# Shaping a minibinder against a 4'-phosphopantetheinyl transferase domain

The starting design was a 69-residue minibinder with three helices and two short strands. It lay across helices, strands and loops of its target, a 4'-phosphopantetheinyl transferase domain-containing protein from Emticicia. All structures and binding effects described here were computed predictions, plausible perhaps, but never measured.

Target sequence: MPIILEKKYENDISLAVWQITESHDELQAMLPSEILTDAELASISHPQKQVEFFCSRLVIKYLANSLGIKYLGVKKDEHGKPYLVGSNWQMSITHTSNYVAAVMHPSEALGMDMEKPSEKLKRIAHKFLSESERINAEGDIEKLCIYWSAKEALYKLYGKRKVIFNENLHVFPFQKEQKKITGKLTINELDEKYSIYIEKIDGYILVVTGK

Starting binder sequence: MTEEERAKLDAFYEQYQAAIDASDGSKEAVEAIHNEYQDLVDEAFLDSSVVIDWRAFADNYDGGYKVNQ

Structure prediction before any mutation:
């Protein structure tokens, strides 16, 4: 059971990060019945994808229980955003091949993303960054990853469709050593600033955003 | 997103599922296929305003009401 990071931010966002170390057999033996009966599991046939799913549900259950929330499962809304069954608590999840993470807040929408810096972002930077953001990134792969992850987290926070990343999602200038930066949504009638928290885990960048 | 752009994503998803099904299911094979399909969508939509995170799209693909962008 490898929770490797558990944290509460000043805006009441709670984070848990689970490192995937278990085999498929180990997870099946430890899974509670409510995860084994999840309807989403029926559509996942490959053992490795099932491992990622199992760990994602375990970290969600862990975090919910630690906050006093009765875990009744996870469903997705019409836009694909996950939510806790029977609870008004807000949630976002992310995973990589090595980690799953969940964040929760009692009432405010939030978002999260976890990525490893990659040269591949250079090719598409113009699609997700404004010109001023691209200048401030200076071609730095870690800064590009922070920009991308922050905008993915803001997109998840927004939770709806028809978002133009380089127009509707903004990240204010930052230094890559900062642990807290500022982002903004400007879409439809929404024009709101958000806190963006940055964690660095084993070469991955994890970004959490909320009010 | 246009109907044409959505059709491209649906075609990529079918190919992706076939590649996953044909693989040995190992962590390394699945990750390589995710990276391959991220590269394919990056190329296919390079001149478009559409931004696709392939892992997120594929994980939420159910053929129903979860189409983003």
């Amino acid at each position: 059971m490898p929770i490797i990071l558990e944290k509460k931010y000043e805006n009441d966002i709670s984070l848990a990060v689970w490192q995937i170390t278990e085999s498929h057999d180990e997870l099946q033996a430890m899974l509670p019945s409510e995860i084994l009966t999840d309807a989403e599991l029926a559509s996942i046939s490959h053992p490795q994808k099932q491992v990622e799913f199992f760990c994602s549900r375990l970290v969600i259950k862990y975090l919910a229980n630690s906050l006093g929330i009765k875990y009744l499962g996870v469903k997705k809304d019409e836009h694909g955003k996950p939510y806790l069954v029977g609870s008004n608590w807000q949630m976002s999840i992310t995973h990589t091949s090595n980690y799953v993470a969940a964040v929760m807040h009692p009432s405010e929408a939030l978002g999260m993303d976890m990525e490893k810096p990659s040269e591949k972002l250079k090719r598409i930077a113009h699609k997700f960054l404004s010109e001023s953001e691209r200048i401030n990134a200076e071609g730095d792969i870690e800064k590009l990853c922070i920009y991308w992850s922050a905008k993915e987290a803001l997109y998840k926070l927004y939770g709806k469709r028809k978002v133009i990343f380089n127009e509707n999602l903004h990240v204010f200038p930052f230094q890559k050593e900062q642990k807290k930066i500022t982002g903004k949504l400007t879409i439809n009638e929404l024009d709101e600033k958000y806190s963006i928290y940055i964690e660095k885990i084993d070469g991955y960048i994890l970004v959490v955003t909320g009010k | 997103m246009t109907e044409e752009e959505r059709a491209k994503l649906d075609a990529f998803y079918e190919q992706y599922q076939a590649a996953i099904d044909a693989s040995d299911g190992s962590k390394e094979a699945v990750e390589a296929i995710h990276n391959e399909y991220q590269d394919l969508v990056d190329e296919a939509f390079l001149d478009s305003s559409v931004v696709i995170d392939w892992r997120a799209f594929a994980d939420n693909y159910d053929g129903g009401y979860k189409v983003n962008q």

The binder's second helix formed salt bridges from Asp39 to target Lys120 and from Glu43 to target Arg123. The backbone at positions 45, 48 and 50 hydrogen-bonded to target Lys127, while Val51 rested against that lysine and an aromatic patch formed by target Trp148 and Phe165.

Each candidate was made from the working design, the best one so far, and compared with it. Mutations came in groups, so their individual effects could only be inferred. Residues belong to the binder unless marked as the target's.

## The second helix and the strands

Candidate 1 combined p.Asp39Glu, at the salt bridge to target Lys120, with p.Phe45Trp, where the backbone bonded to target Lys127. It ranked far worse than the starting design. No reliable placement emerged, so contacts could not explain the drop.

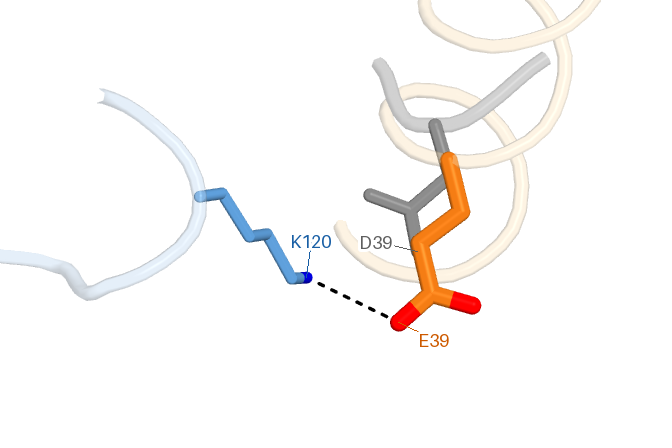
The p.Asp39Glu site beside target Lys120, with the old side chain gray, the new one orange and the target blue. In every panel, a dashed line is a polar contact in that particular model; a bond that most other predictions lack is treated as absent in the text.

Candidate 2 carried p.Asp42Asn and p.Lys66Tyr. Asp42 had leaned on target Ile124, and Lys66, in the second strand, on target Gly80. The pair was predicted to be helpful and entered the working design. Asn42 kept its contact, while Tyr66 lay against target Arg161 and bonded through its backbone to target Tyr155. Removing a charge beside a hydrophobic residue may have helped, as may the broad tyrosine ring.

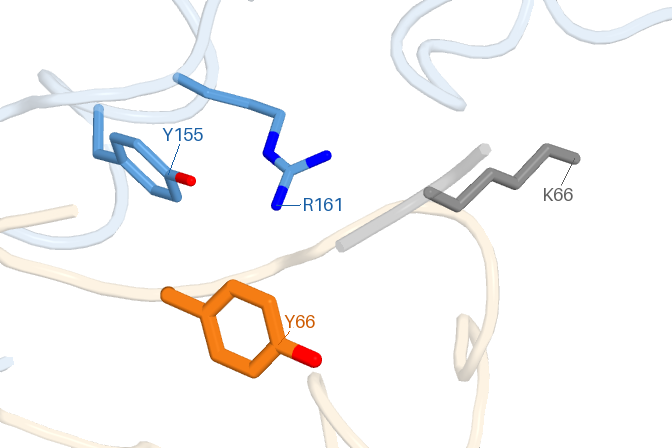
The p.Lys66Tyr site with target Tyr155 and Arg161, the old binder laid onto the new pose.

Candidate 3 introduced p.Glu31Asp and p.Leu46His. Glu31 had hydrogen-bonded to target Ser97; Leu46, in the loop after the second helix, had touched target Arg123 and made a backbone bond to target His126. The candidate scored far below the working design. It could not be positioned with confidence, leaving the cause open.

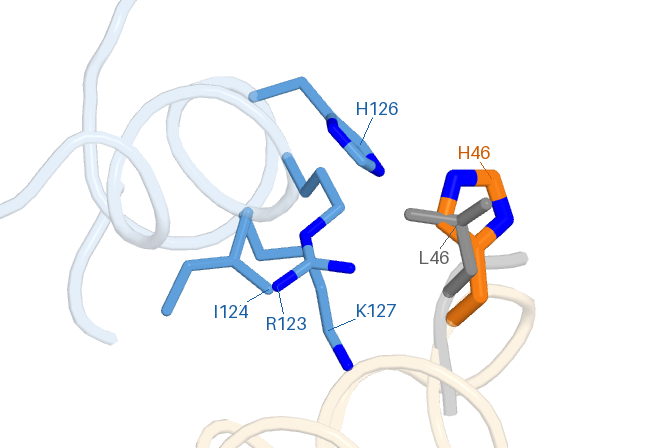
The p.Leu46His site among target Arg123, Ile124, His126 and Lys127.

Candidate 4 brought together p.Gln17Asn, p.Val51Ile and p.Tyr61Pro. Of the old residues, only Val51 in the first strand had consistent partners, by then target Lys127 and Trp148. The candidate outperformed the working design in silico, and all three mutations were kept. Ile51 also reached target Phe165, Asn17 in the first helix hydrogen-bonded to target His46, and Pro61 made no lasting contact. Isoleucine's extra carbon plausibly filled the aromatic patch better.

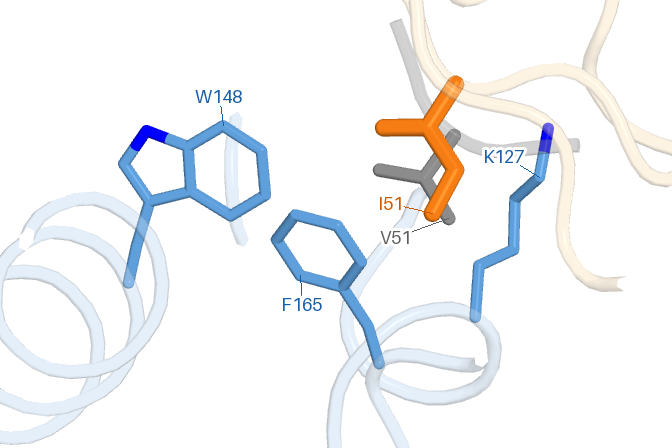
The p.Val51Ile site against target Lys127, Trp148 and Phe165.

## The aromatic patch and the polar contacts

Candidate 5 contained p.Lys27His, p.Ile51Leu and p.Asn68Gly. Lys27 had touched target Ser97 and bonded to target Asn98, Ile51 had occupied the patch, and Asn68 had bonded to the backbone of target Lys127 and Phe165. The set was predicted to diminish binding. His27 found other hydrogen bonds and Leu51 added target Phe128, but Gly68 only grazed target Lys162. Losing the side chain that tethered the binder's tail may have outweighed the gains.

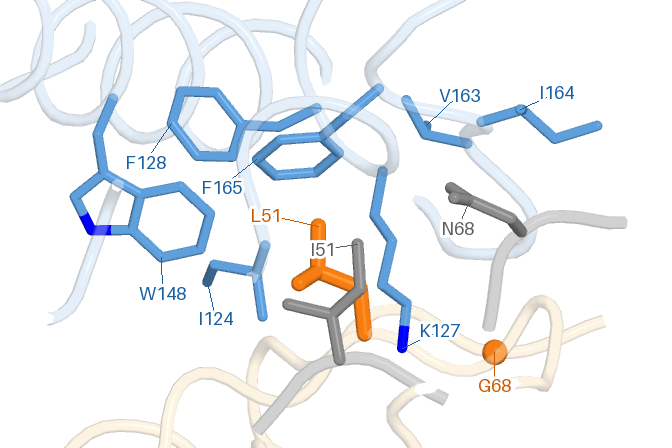
The p.Ile51Leu and p.Asn68Gly sites with target residues including Lys127, Phe128, Trp148 and Phe165.

Candidate 6 paired p.Ile20Asn, at a contact with target His46, with p.Asp39Glu, at the bridge to target Lys120. It ranked worse. Both new residues still touched their partners, but the salt bridge disappeared, as did the contacts of Lys27 with target Ser97 and Asn98. Glutamate preserves charge while adding length, so the bridge may have depended on aspartate's shorter reach.

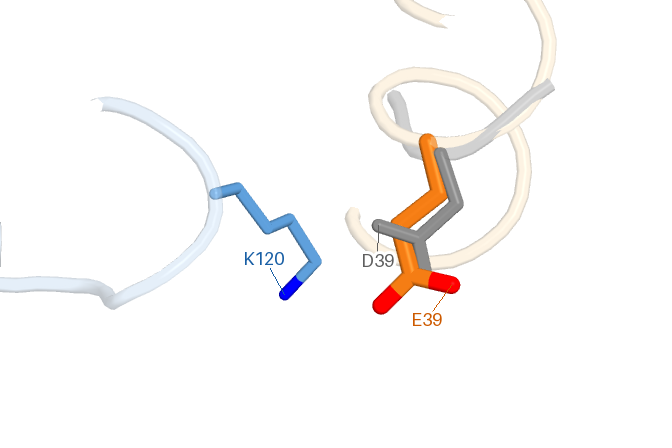
The p.Asp39Glu site next to target Lys120.

In candidate 7, p.His34Asp changed a second-helix residue with no regular partner, and p.Ile51Trp changed the residue on the patch. Together they were predicted to be very harmful. Yet Asp34 gained a salt bridge to target Lys49, and Trp51 kept the patch contacts while adding target Glu152. The large indole may have crowded the site, and Arg55 now lay near the like charge of target Lys49.

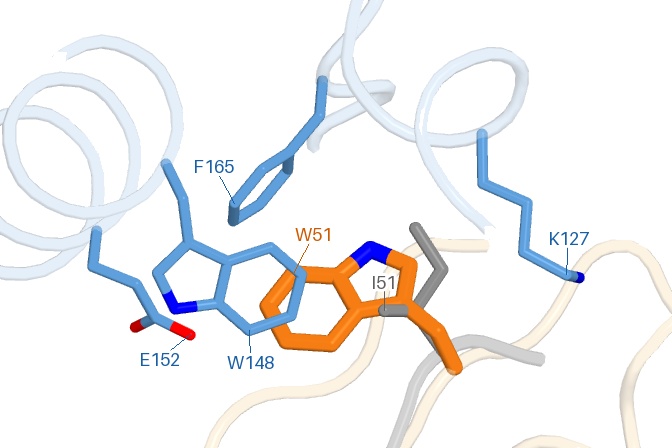
The p.Ile51Trp site with target Lys127, Trp148, Glu152 and Phe165.

## The third helix and the loops

Candidate 8 carried p.Arg55Glu and p.Gly63Glu. Arg55, in the third helix, had formed a salt bridge with target Glu52 and rested on target His95; the Gly63 backbone had bonded to target Arg161. The candidate underperformed in silico. Those interactions vanished, and Glu55 sat near target Glu115, suggesting repulsion between the two acids.

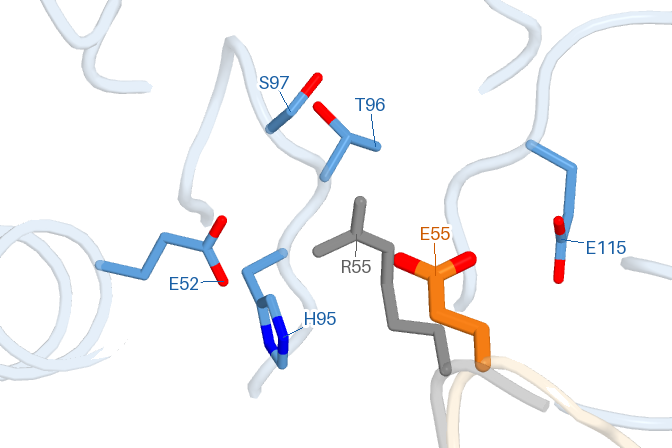
The p.Arg55Glu site with target Glu52, His95, Thr96, Ser97 and Glu115.

Candidate 9 replaced the same bridging arginine through p.Arg55Leu and added p.Gln69Trp at the terminus, which had only brushed target Lys162 and Ile164. It scored below the working design. Trp69 settled against target Lys162, but Leu55 hardly reached the target. The lost salt bridge offered an explanation common to both replacements of Arg55.

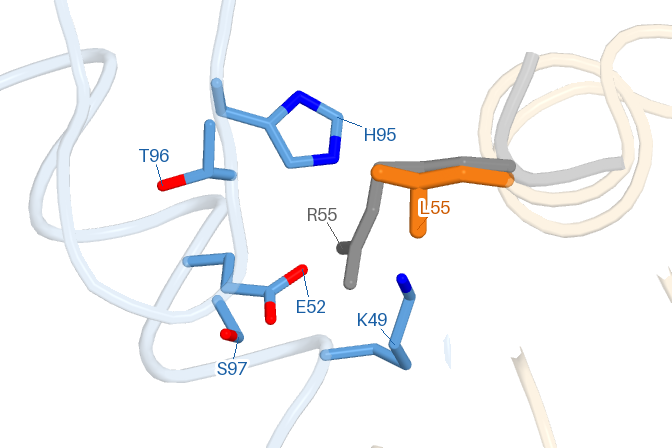
The p.Arg55Leu site near target Lys49, Glu52 and His95.

Candidate 10 combined p.Lys27Ser, p.Leu46Ile and p.Tyr65Pro. Lys27 had engaged target Ser97 and Asn98, Leu46 target Arg123, and the Tyr65 backbone target Arg161. The combination was predicted to be harmful. All three contacts faded, along with the Arg55 salt bridge. Serine was probably too short, isoleucine's branching may have fitted poorly, and proline lacks the backbone hydrogen that strands commonly use.

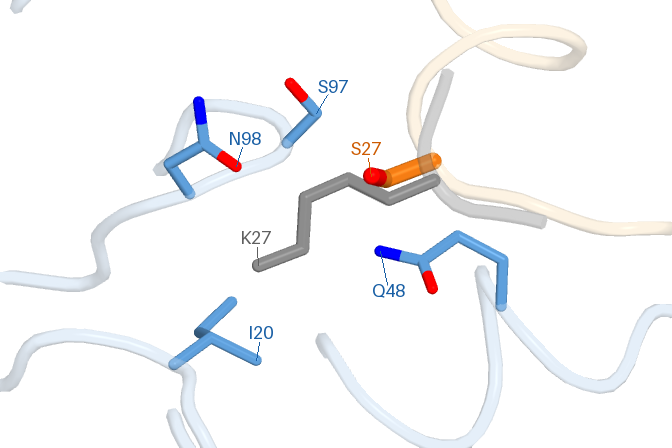
The p.Lys27Ser site with target Ile20, Gln48, Ser97 and Asn98.

## The two strands and the tail

Candidate 11 joined p.Asp21Glu, at a hydrogen bond to target His46, with p.Ile51Val, restoring the original residue on the patch. It ranked worse. Glu21 lost the bond and Val51 fell short of target Phe165, consistent with the earlier inference in favor of isoleucine.

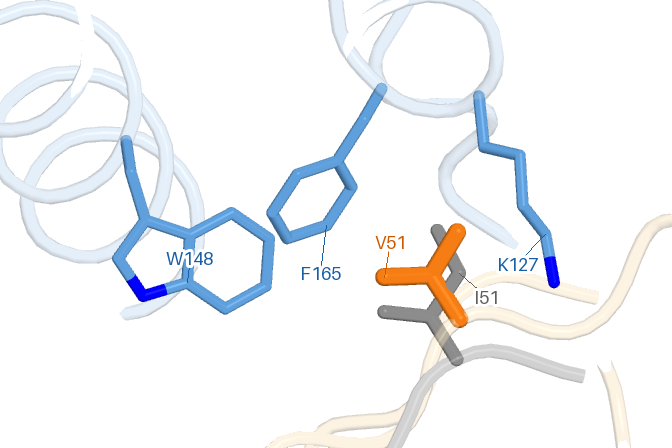
The p.Ile51Val site facing target Lys127, Trp148 and Phe165.

Candidate 12 made p.Ile51Phe on the patch and p.Asp53Ile in the following loop, where Asp53 had lain near the like charges of target Glu115 and Glu152. It underperformed severely in silico and yielded no trustworthy arrangement. A ring at position 51 may again have been too bulky, but there were no contacts to confirm this.

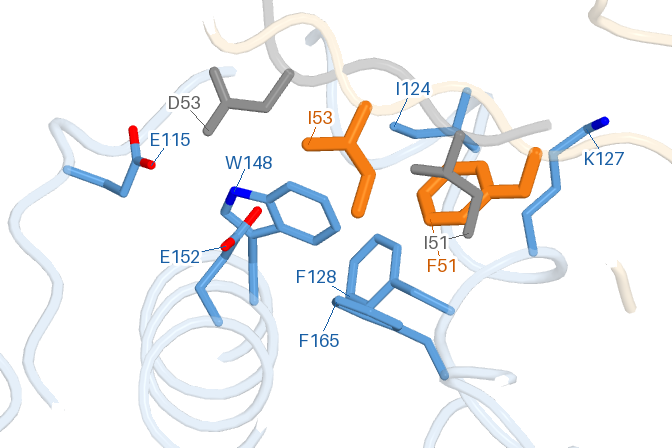
The p.Ile51Phe and p.Asp53Ile sites with target residues including Glu115, Trp148, Glu152 and Phe165.

Candidate 13 carried p.Lys27His, at the contact with target Ser97 and Asn98, and p.Tyr66Ile. By now Tyr66 nestled among target Trp148, Glu152, Tyr155 and Phe165, hydrogen-bonding to the glutamate. The pair was predicted to diminish binding. Ile66 kept the aromatic neighbors but lost target Glu152, and His27 bonded to target Ser97 in place of target Asn98. The site seemed to suit a ring with a polar tip better than a purely hydrophobic side chain.

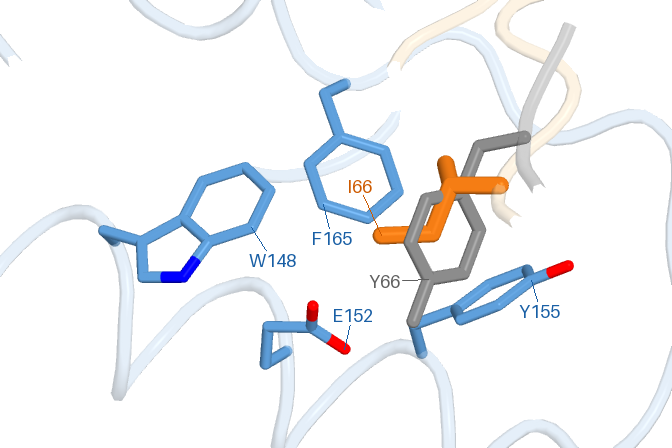
The p.Tyr66Ile site among target Trp148, Glu152, Tyr155 and Phe165.

Candidate 14 introduced p.His34Thr, at a position without a stable partner, and p.Tyr65Val, where the backbone had bonded to target Arg161. It scored above the working design and replaced it. Neither new residue held a persistent contact, and Gly63 also lost its bond to target Arg161. The contacts did not explain the gain, though valine's preference for strands may have contributed.

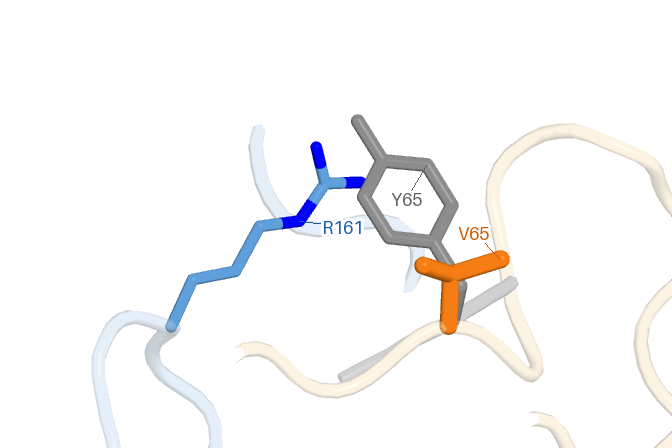
The p.Tyr65Val site beside target Arg161.

Candidate 15 changed the end of the chain with p.Val67Glu and p.Asn68Gln. Val67 had skimmed target Val163, while Asn68 had touched target Ile164 and bonded to the backbone of target Lys127 and Phe165. The pair was predicted to boost binding and was carried forward. Glu67 stayed peripheral, but Gln68 bonded to the backbone of target Val163 and Phe165 and lay against target Ile164 and Phe165. The longer amide probably fitted this target loop better.

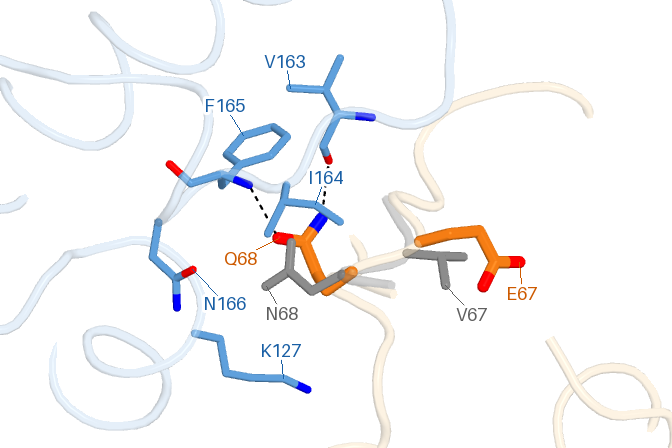
The p.Asn68Gln and p.Val67Glu sites with target Lys127, Val163, Ile164, Phe165 and Asn166.

## From the second helix to the first strand and its loop

Candidate 16 paired p.Asn35Tyr, at a glancing contact with target Lys120, with p.Ile51Met, where the patch now included target Phe128. The pair was predicted to be harmless, ranking about level, and the working design was retained. Met51 kept the same partners, suggesting that a flexible aliphatic chain could also fit. Tyr35 bonded to the backbone of target Lys116, but losses elsewhere, including the bond from Lys27 to target Asn98, may have offset this.

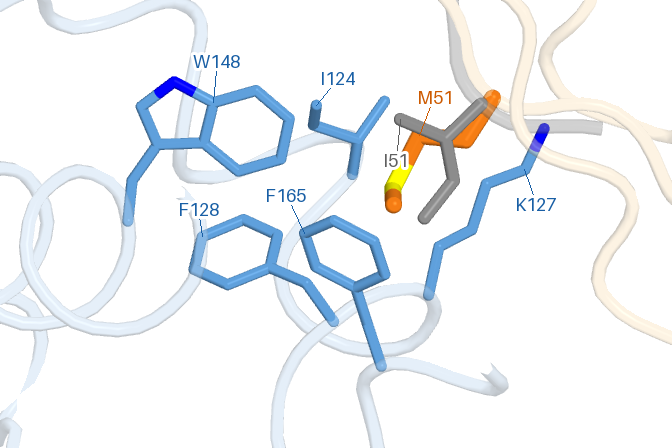
The p.Ile51Met site with target Ile124, Lys127, Phe128, Trp148 and Phe165.

Candidate 17 combined p.Asp39Trp, at the bridge to target Lys120, with p.Asp53Arg, where aspartate had touched target Trp148 near target Glu115 and Glu152. It ranked far worse. Arg53 formed a salt bridge with target Glu152, and Trp39 spread over target Lys120, Leu121 and Ile124. However, the original bridge was gone, the binder shifted, and Tyr66 left target Trp148. Attractive local contacts apparently came at the expense of the overall fit.

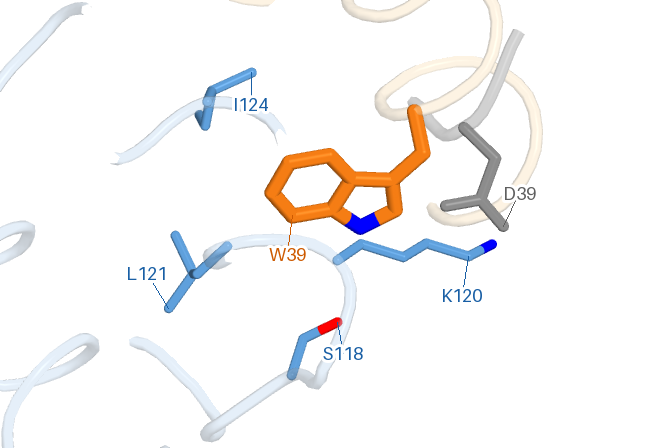
The p.Asp39Trp site with target Ser118, Lys120, Leu121 and Ile124.

## The interface as a whole

Candidate 15 was the best design, ranking far better than the start with a confidently predicted interface. It carried p.Gln17Asn, p.His34Thr, p.Asp42Asn, p.Val51Ile, p.Tyr61Pro, p.Tyr65Val, p.Lys66Tyr, p.Val67Glu and p.Asn68Gln.

Final binder sequence: MTEEERAKLDAFYEQYNAAIDASDGSKEAVEAITNEYQDLVNEAFLDSSVIIDWRAFADNPDGGVYEQQ

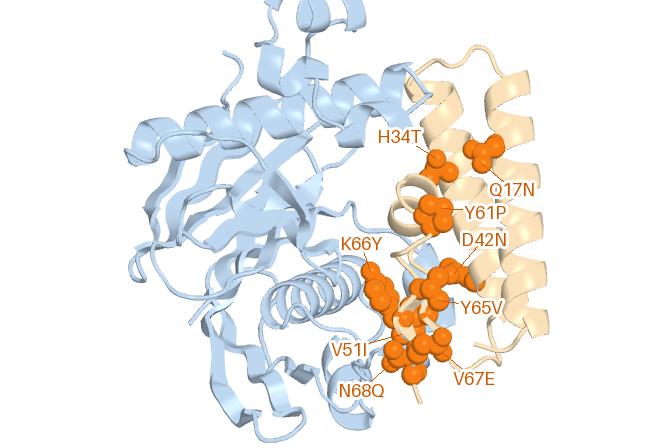
The final complex, with the target pale blue, the binder pale orange and side chains that differ from the start as orange spheres.

The predictions favored covering target Trp148 and Phe165 with a medium-sized aliphatic residue at binder position 51, isoleucine or perhaps methionine, and a tyrosine at 66 that could also bond to target Glu152. They favored glutamine at 68 along the backbone of target Val163 and Phe165. Elsewhere, the preferred designs held Asp39 against target Lys120, Asn42 against target Ile124, Leu46 against target Arg123 and Lys27 beside target Ser97, with backbone bonds to target Lys127.

With the caution that no mutation was tested alone, the predictions disfavored aromatic rings at 51, longer side chains at 39, glycine at 68 and replacement of Lys27, Leu46 or Arg55, although Arg55 had lost its salt bridge in the final model. They also favored leaving Asp53 in place despite its acidic neighbors, since both candidates that removed this apparent mismatch ranked far worse.